# Design review: a minibinder against a bacterial response regulatory domain

The site on this bacterial response regulatory domain-containing protein posed a mixed chemical problem. Small alanines and aromatic rings lay among lysine, arginine and glutamate side chains, so a binder had to cover nonpolar surface while leaving nearby charges paired or exposed to water.

Target sequence: MKNIVVCIGNGLLSEAIIKMLQNSGEFKPFRVLIQKKSNIANDCEALSADILLLDVSYASGTTMETRLKEVKQVREKIPPCKLVMLCDENSAPDIAREVANAKKDGLIDAFFYSSVTEKYLTAALASL

Starting minibinder, 63 residues: SKKEKKEIKENRQDGKKEQLEILKKKKKKKKAKRLYEALKEYAKKRPDLKEVVKEFKKALKEF

In silico complex, binder last:
């Protein structure tokens, strides 16, 4: 069973993803809230995270610069932890481009668009 | 805008490449078949992924 830390600013989406991961029986999901001056790398370490799932969107107030700093810290502190970003290619195409570039540069391990189905996302995360 | 539509189109190509890379990393047939079946359902919502479905089906035959 894999430990997955979920840090998604949209509360409804975060709850849906947590329930999806719980219902699969393959993950132990932990929700981490976006808070000022919190250190997601410390949370991932304390929770023994195998996967970190982050959103990047204007709507949730999560900038790509902030997310890149966070994933760098996790990579340095917990190198085996898989780093995954979720973004929207339609409503924020500039962010989606930056996320795809981060994957190409090796800064994250995978990304998905928010149009992804629950079944595919669950299967893909289990395959990391 | 026209610029936004072009970016969305380019992002869809990057998204296809990403899903192909995830699929290519699978070494166990059972896990690969699960991912393929889920991808077929996803491609119903995202027709731009139909080519990825075809490539993965081809790779599955080689297991």
């Amino acid at each position: 069973m894999k430990n997955i830390v979920v840090c998604i600013g949209n509360g409804l989406l975060s709850e849906a993803i947590i329930k999806m991961l719980q219902n699969s029986g393959e993950f132990k999901p932990f929700r981490v809230l976006i808070q000022k001056k919190s250190n997601i790398a410390n949370d991932c370490e304390a929770l023994s995270a195998d996967i970190l799932l982050l959103d990047v969107s204007y709507a949730s107030g999560t900038t790509m610069e902030t997310r890149l700093k966070e994933v760098k810290q996790v990579r340095e502190k917990i190198p085996p932890c898989k780093l995954v970003m979720l973004c929207d290619e339609n409503s924020a195409p500039d962010i989606a481009r930056e996320v795809a570039n981060a994957k190409k540069d090796g800064l994250i391990d995978a990304f998905f668009y928010s149009s992804v189905t629950e079944k595919y996302l669950t299967a893909a995360l289990a395959s990391l | 805008s026209k610029k936004e539509k072009k970016e969305i189109k380019e992002n869809r190509q990057d998204g296809k490449k990403e899903q192909l890379e995830i699929l290519k990393k699978k070494k166990k047939k059972k896990k690969a078949k699960r991912l393929y079946e889920a991808l077929k359902e996803y491609a119903k919502k995202r027709p731009d992924l139909k080519e990825v479905v075809k490539e993965f089906k081809k790779a599955l035959k080689e297991f």

All structures and binding effects described here were computed, and only experiments could confirm them.

Two binder helices formed the starting interface. Helix 1 ran past target P93, K103 and F111, while helix 2 lay against target T117, Y120 and A123. Each variant was built on the current lead, meaning the best design so far, and compared with it.

## Helix 1 and the surface around target P93 and K103

R12P replaced a binder arginine that hydrogen-bonded to target N90. The variant ranked far worse and was dropped. No reliable bound arrangement emerged, so its contacts could not be read. Proline lacks a backbone amide hydrogen and probably disrupted helix 1, beyond any cost of losing the arginine.

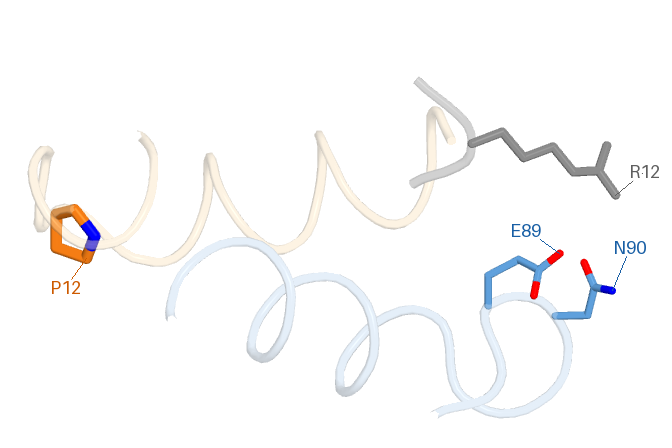
R12P laid onto the earlier pose, with the old side chain in gray, the new one in orange, and target E89 and N90 in blue. Throughout, dashed lines are the polar contacts of just the one model drawn; the text follows the consensus of the predictions, so the two can differ.

G15A added a methyl group in helix 1, where glycine only grazed target F111 and Y113. The ranking hardly moved, and the starting design remained the lead. The alanine and binder N11 both packed against target Y113, but binder I8 left target P93 and binder R12 lost its bond to target N90. These gains and losses may have cancelled.

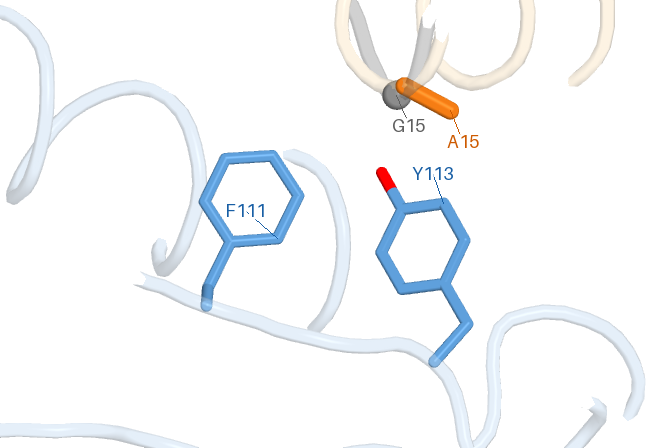
G15A beside target F111 and Y113.

E21D shortened a helix 1 glutamate that formed a salt bridge with target K103. It ranked better and became the current lead. Aspartate kept the bridge, while binder E7 gained contact with target R97 and binder R12 lost its bond to target N90. The shorter side chain may have held the same charge pair at a smaller cost in flexibility.

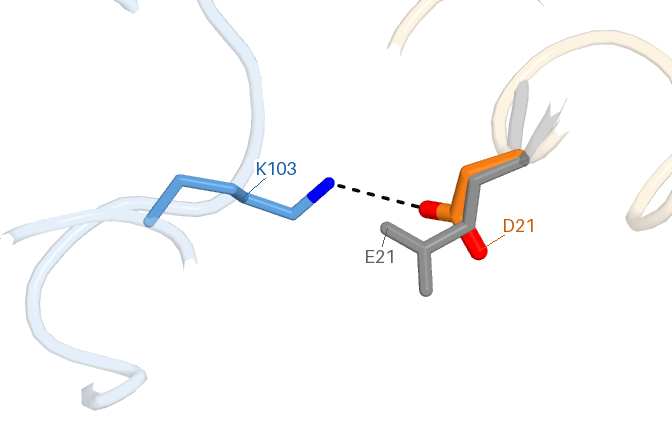
E21D with target K103.

I8V trimmed the helix 1 isoleucine resting on target P93. This substitution was expected to hurt and was not kept. Valine made no consistent target contact, and the binder also lost the contact from its E7 to target R97 and the hydrogen bond from its K26 to target S127. Valine was probably too short to reach the surface.

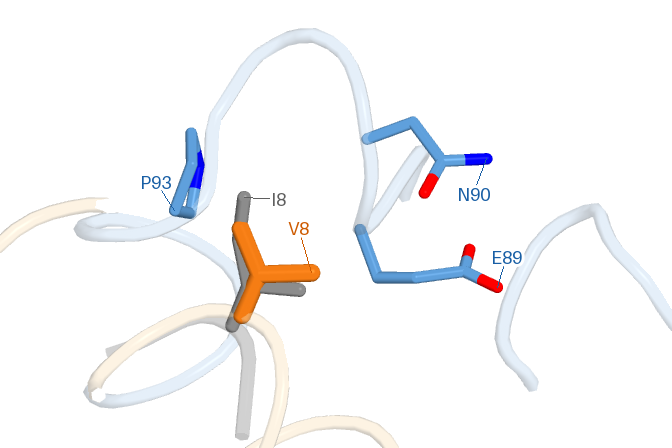
I8V near target E89, N90 and P93.

E18W replaced a helix 1 glutamate that lay against target K103, A110 and F111, pairing with the lysine and hydrogen-bonding to the F111 backbone. The variant ranked far worse and was discarded. Tryptophan found no stable partner, and binder D21, I22 and K26 lost their respective interactions with target K103, F112 and S127, although binder R46 gained target Y113. A bulky, neutral ring could not replace the charge pair and may have displaced this stretch of helix.

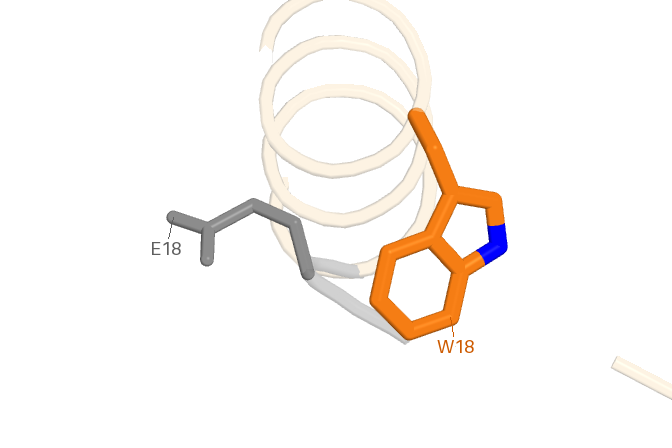
E18W, with the old binder laid onto the new pose.

E10L removed the helix 1 carboxylate that formed a salt bridge with target R97. It ranked about the same, so the glutamate stayed. Leucine lay against the same arginine, suggesting that nonpolar contact could stand in for this particular charge pair.

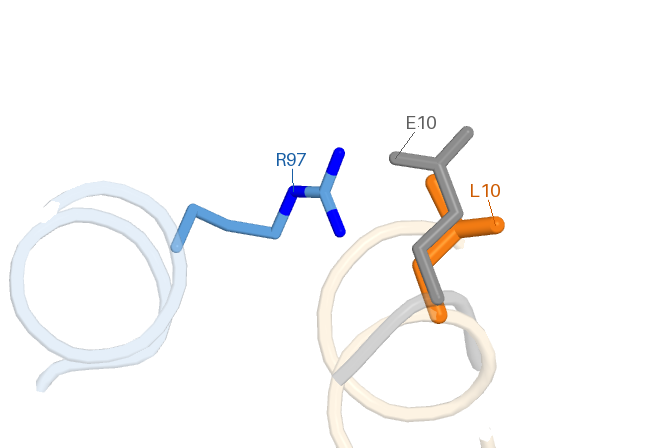
E10L beside target R97.

## Both helices around target Y120 and S127

E41D shortened a helix 2 glutamate that had no consistent target contact. The substitution was expected to help, and it joined E21D in the current lead. The aspartate had no steady partner in this model either, and the only gain was a distant hydrogen bond from binder N11 to the backbone of target E89. Local contacts did not explain the result.

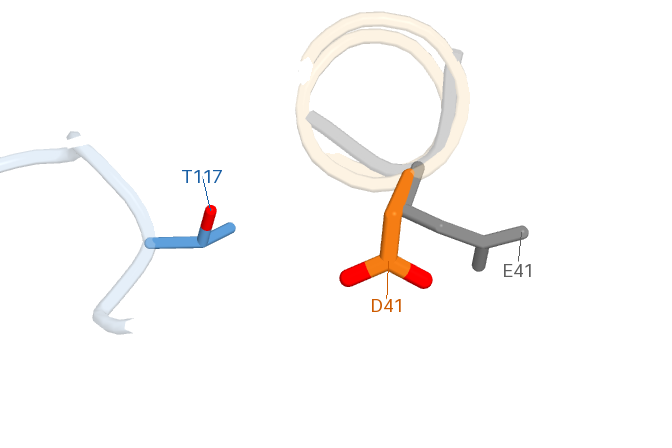
E41D near target T117.

K16V/L35I changed a helix 1 lysine without a steady partner and a helix 2 leucine that covered target Y120, A123 and A124. The pair ranked better and was carried forward. Valine reached target Y120, isoleucine retained the leucine's partners, and the binder shifted on the target. Binder I8 traded target N90 for E89 and Y113, binder N11 met target A100 while losing its bond to E89, and binder E10 lost its salt bridge. Broader nonpolar packing was a plausible cause, but neither substitution was tested alone.

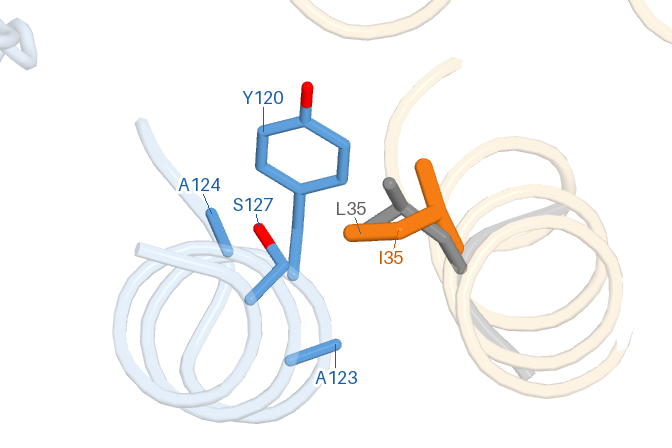
L35I with target Y120, A123, A124 and S127.

Q19Y replaced a helix 1 glutamine that, in the shifted pose, touched target A124 and hydrogen-bonded to target S127. It ranked far worse, leaving the lead unchanged. Tyrosine packed against target Y120 and A124 without that hydrogen bond, while binder I35 lost target A124 and binder R46 lost target S115. The rigid ring may have crowded the space beside helix 2.

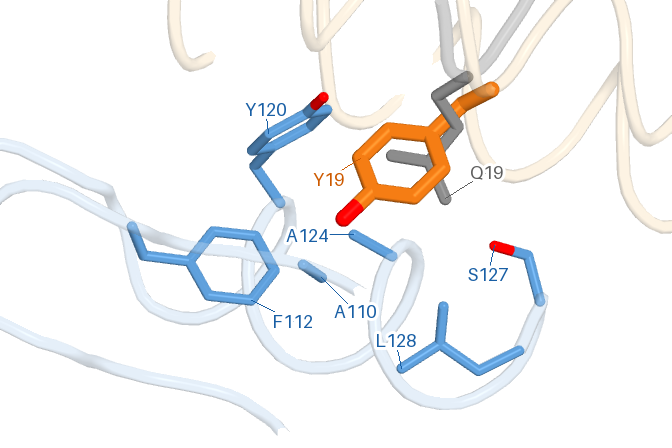
Q19Y among target A110, F112, Y120, A124, S127 and L128.

Q19R exchanged the same glutamine, with its contacts to target A124 and S127, for arginine. This variant ranked better and took over as the current lead. Arginine only brushed target D109, A110, Y120, S127 and L128, but binder I8 gained target A96 and binder L23 gained target S127. Binder I35 again lost target A124, so that loss alone was unlikely to explain the tyrosine result. A flexible, positive chain near target D109 may have fitted more easily, though no salt bridge appeared.

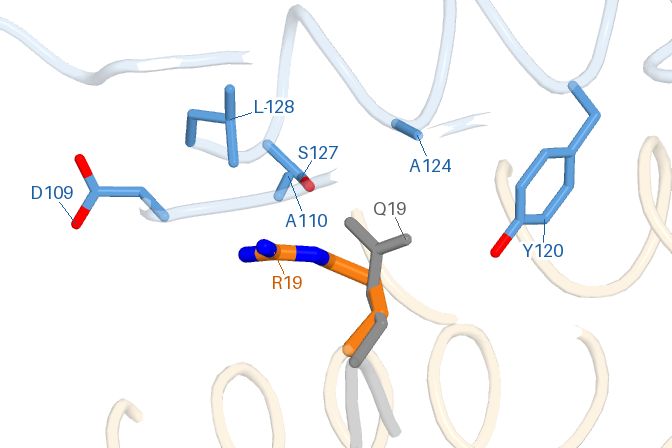
Q19R among target D109, A110, Y120, A124, S127 and L128.

L23P replaced the leucine late in helix 1 that now rested on target S127. It was expected to hurt greatly and was set aside. The complex could not be modelled with confidence. As at binder position 12, proline probably distorted the helix.

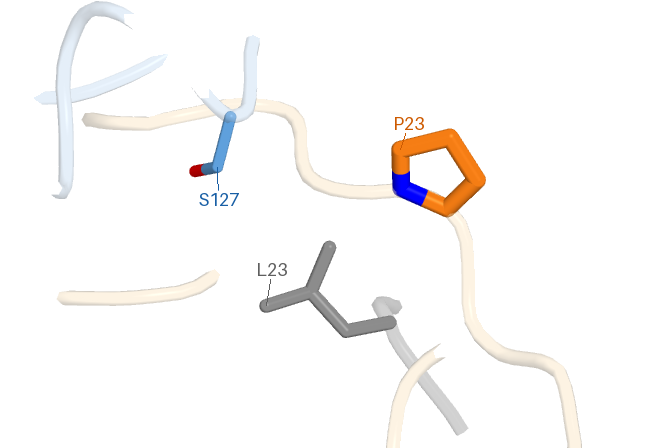
L23P laid onto the earlier pose, near target S127.

D21E/L39A restored glutamate at a helix 1 position that no longer had a steady partner, and cut back a helix 2 leucine lying on target Y120. The pair ranked far worse and was not adopted. Alanine still touched target Y120, but binder I35 no longer did, and binder E7 and R12 lost their packing against target R97 and Y113, respectively. Binder R19 gained contacts with target F112, Y120 and A124. Thinner nonpolar cover over Y120 was a likely cause, although the two substitutions could not be separated.

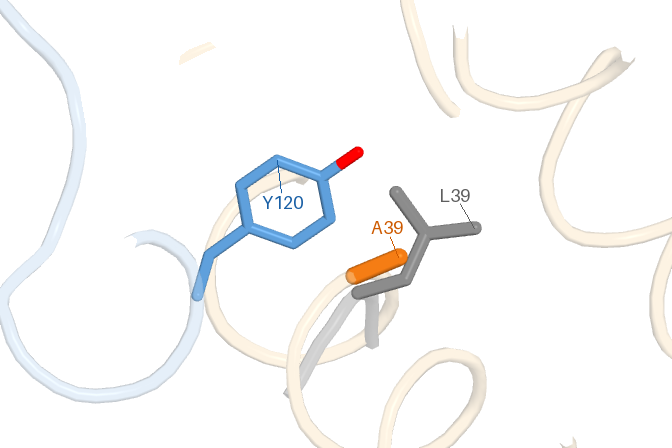
L39A beside target Y120.

## The binder's loops and the rim of the interface

R46H changed an arginine in the loop after helix 2 that leaned on target S115. The ranking was essentially unchanged, and the lead kept its arginine. Histidine hydrogen-bonded to both the side chain and backbone of that serine. At the rim, such bonds may merely have replaced bonds to water.

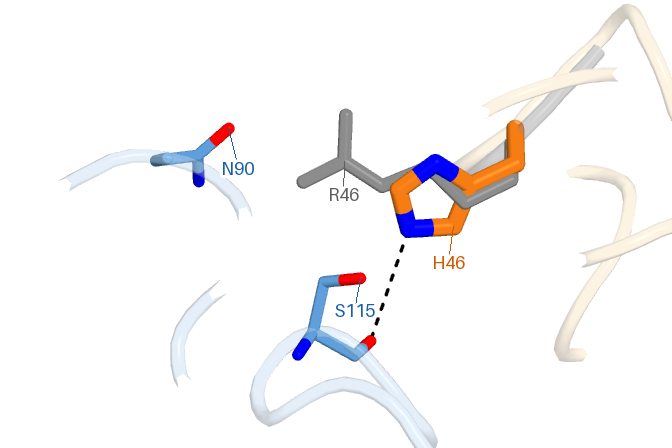
R46H near target N90 and S115.

K17R swapped one positive side chain for another at a helix 1 position with no consistent target contact. It was expected neither to help nor to hurt and was not retained. Arginine also found no partner, which probably left the interface as it was.

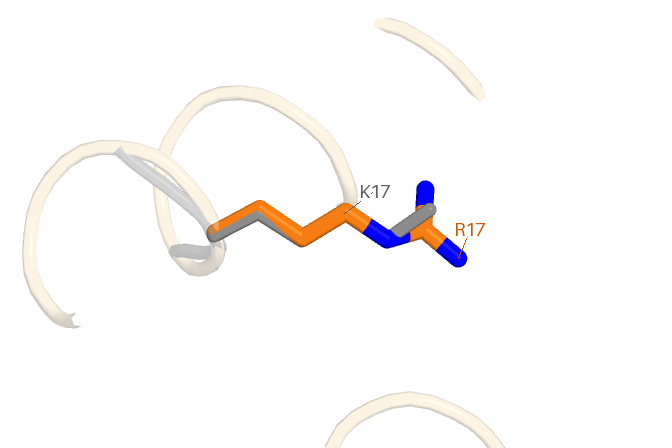
K17R on the binder.

K27G/R46H replaced a loop lysine that lacked a steady partner, along with the arginine touching target S115. This variant ranked about level with the current lead, which stayed in place. Glycine made no lasting contact, and histidine again bonded to target S115. The loop between the helices apparently tolerated the added flexibility.

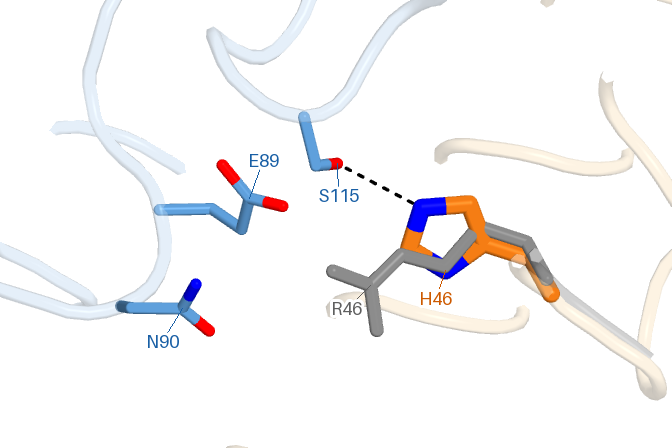
R46H with target E89, N90 and S115.

K31L/R46H combined the same substitution beside target S115 with replacement of a helix 2 lysine that skimmed target A126 and S127. It too ranked about the same and was not carried forward. Leucine packed against both residues, histidine bonded to target S115, and binder R19 gained a hydrogen bond to target S127. These added contacts may have been too exposed to matter.

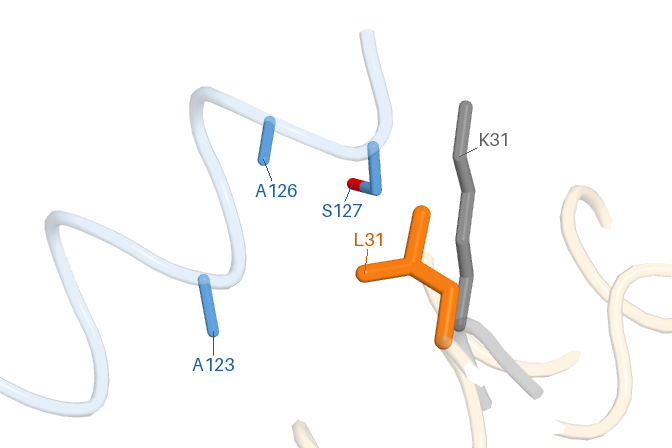
K31L near target A123, A126 and S127.

## The interface as a whole

The best design carried K16V/Q19R/E21D/L35I/E41D. It ranked far better than the start, and its interface was predicted with confidence.

Final sequence: SKKEKKEIKENRQDGVKERLDILKKKKKKKKAKRIYEALKDYAKKRPDLKEVVKEFKKALKEF

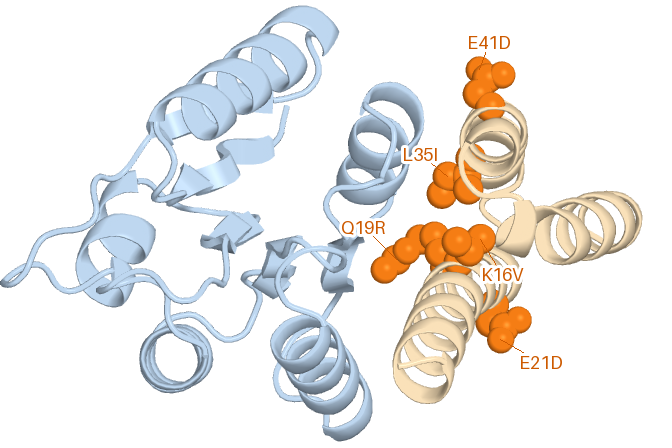
The final complex, with the target in pale blue, the binder in pale orange, and side chains that differ from the start as orange spheres.

The predictions favored a binder that covered two patches of the target. On helix 1, binder I8 packed against target E89, P93, A96 and Y113, with binder N11 and R12 also lying on Y113. On helix 2, binder I35, A38, L39 and Y42 surrounded target Y120. Nonpolar side chains with enough reach were preferred: isoleucine over valine at position 8 and, less certainly, leucine over alanine at 39.

Salt bridges bordered these patches, joining binder R12, E18, R34 and D41 to target E89, K103, E26 and K119, respectively. The rankings favored glutamate over tryptophan at binder position 18, aspartate at 21 and 41, and arginine at 19, with valine at 16 and isoleucine at 35 supported only as a pair. The substitutions tried at binder positions 10, 15, 17, 27, 31 and 46 made little predicted difference, even when they added contacts. The predictions argued against proline within helix 1, bulky aromatic rings at 18 or 19, and shortening the side chains that packed on the two patches.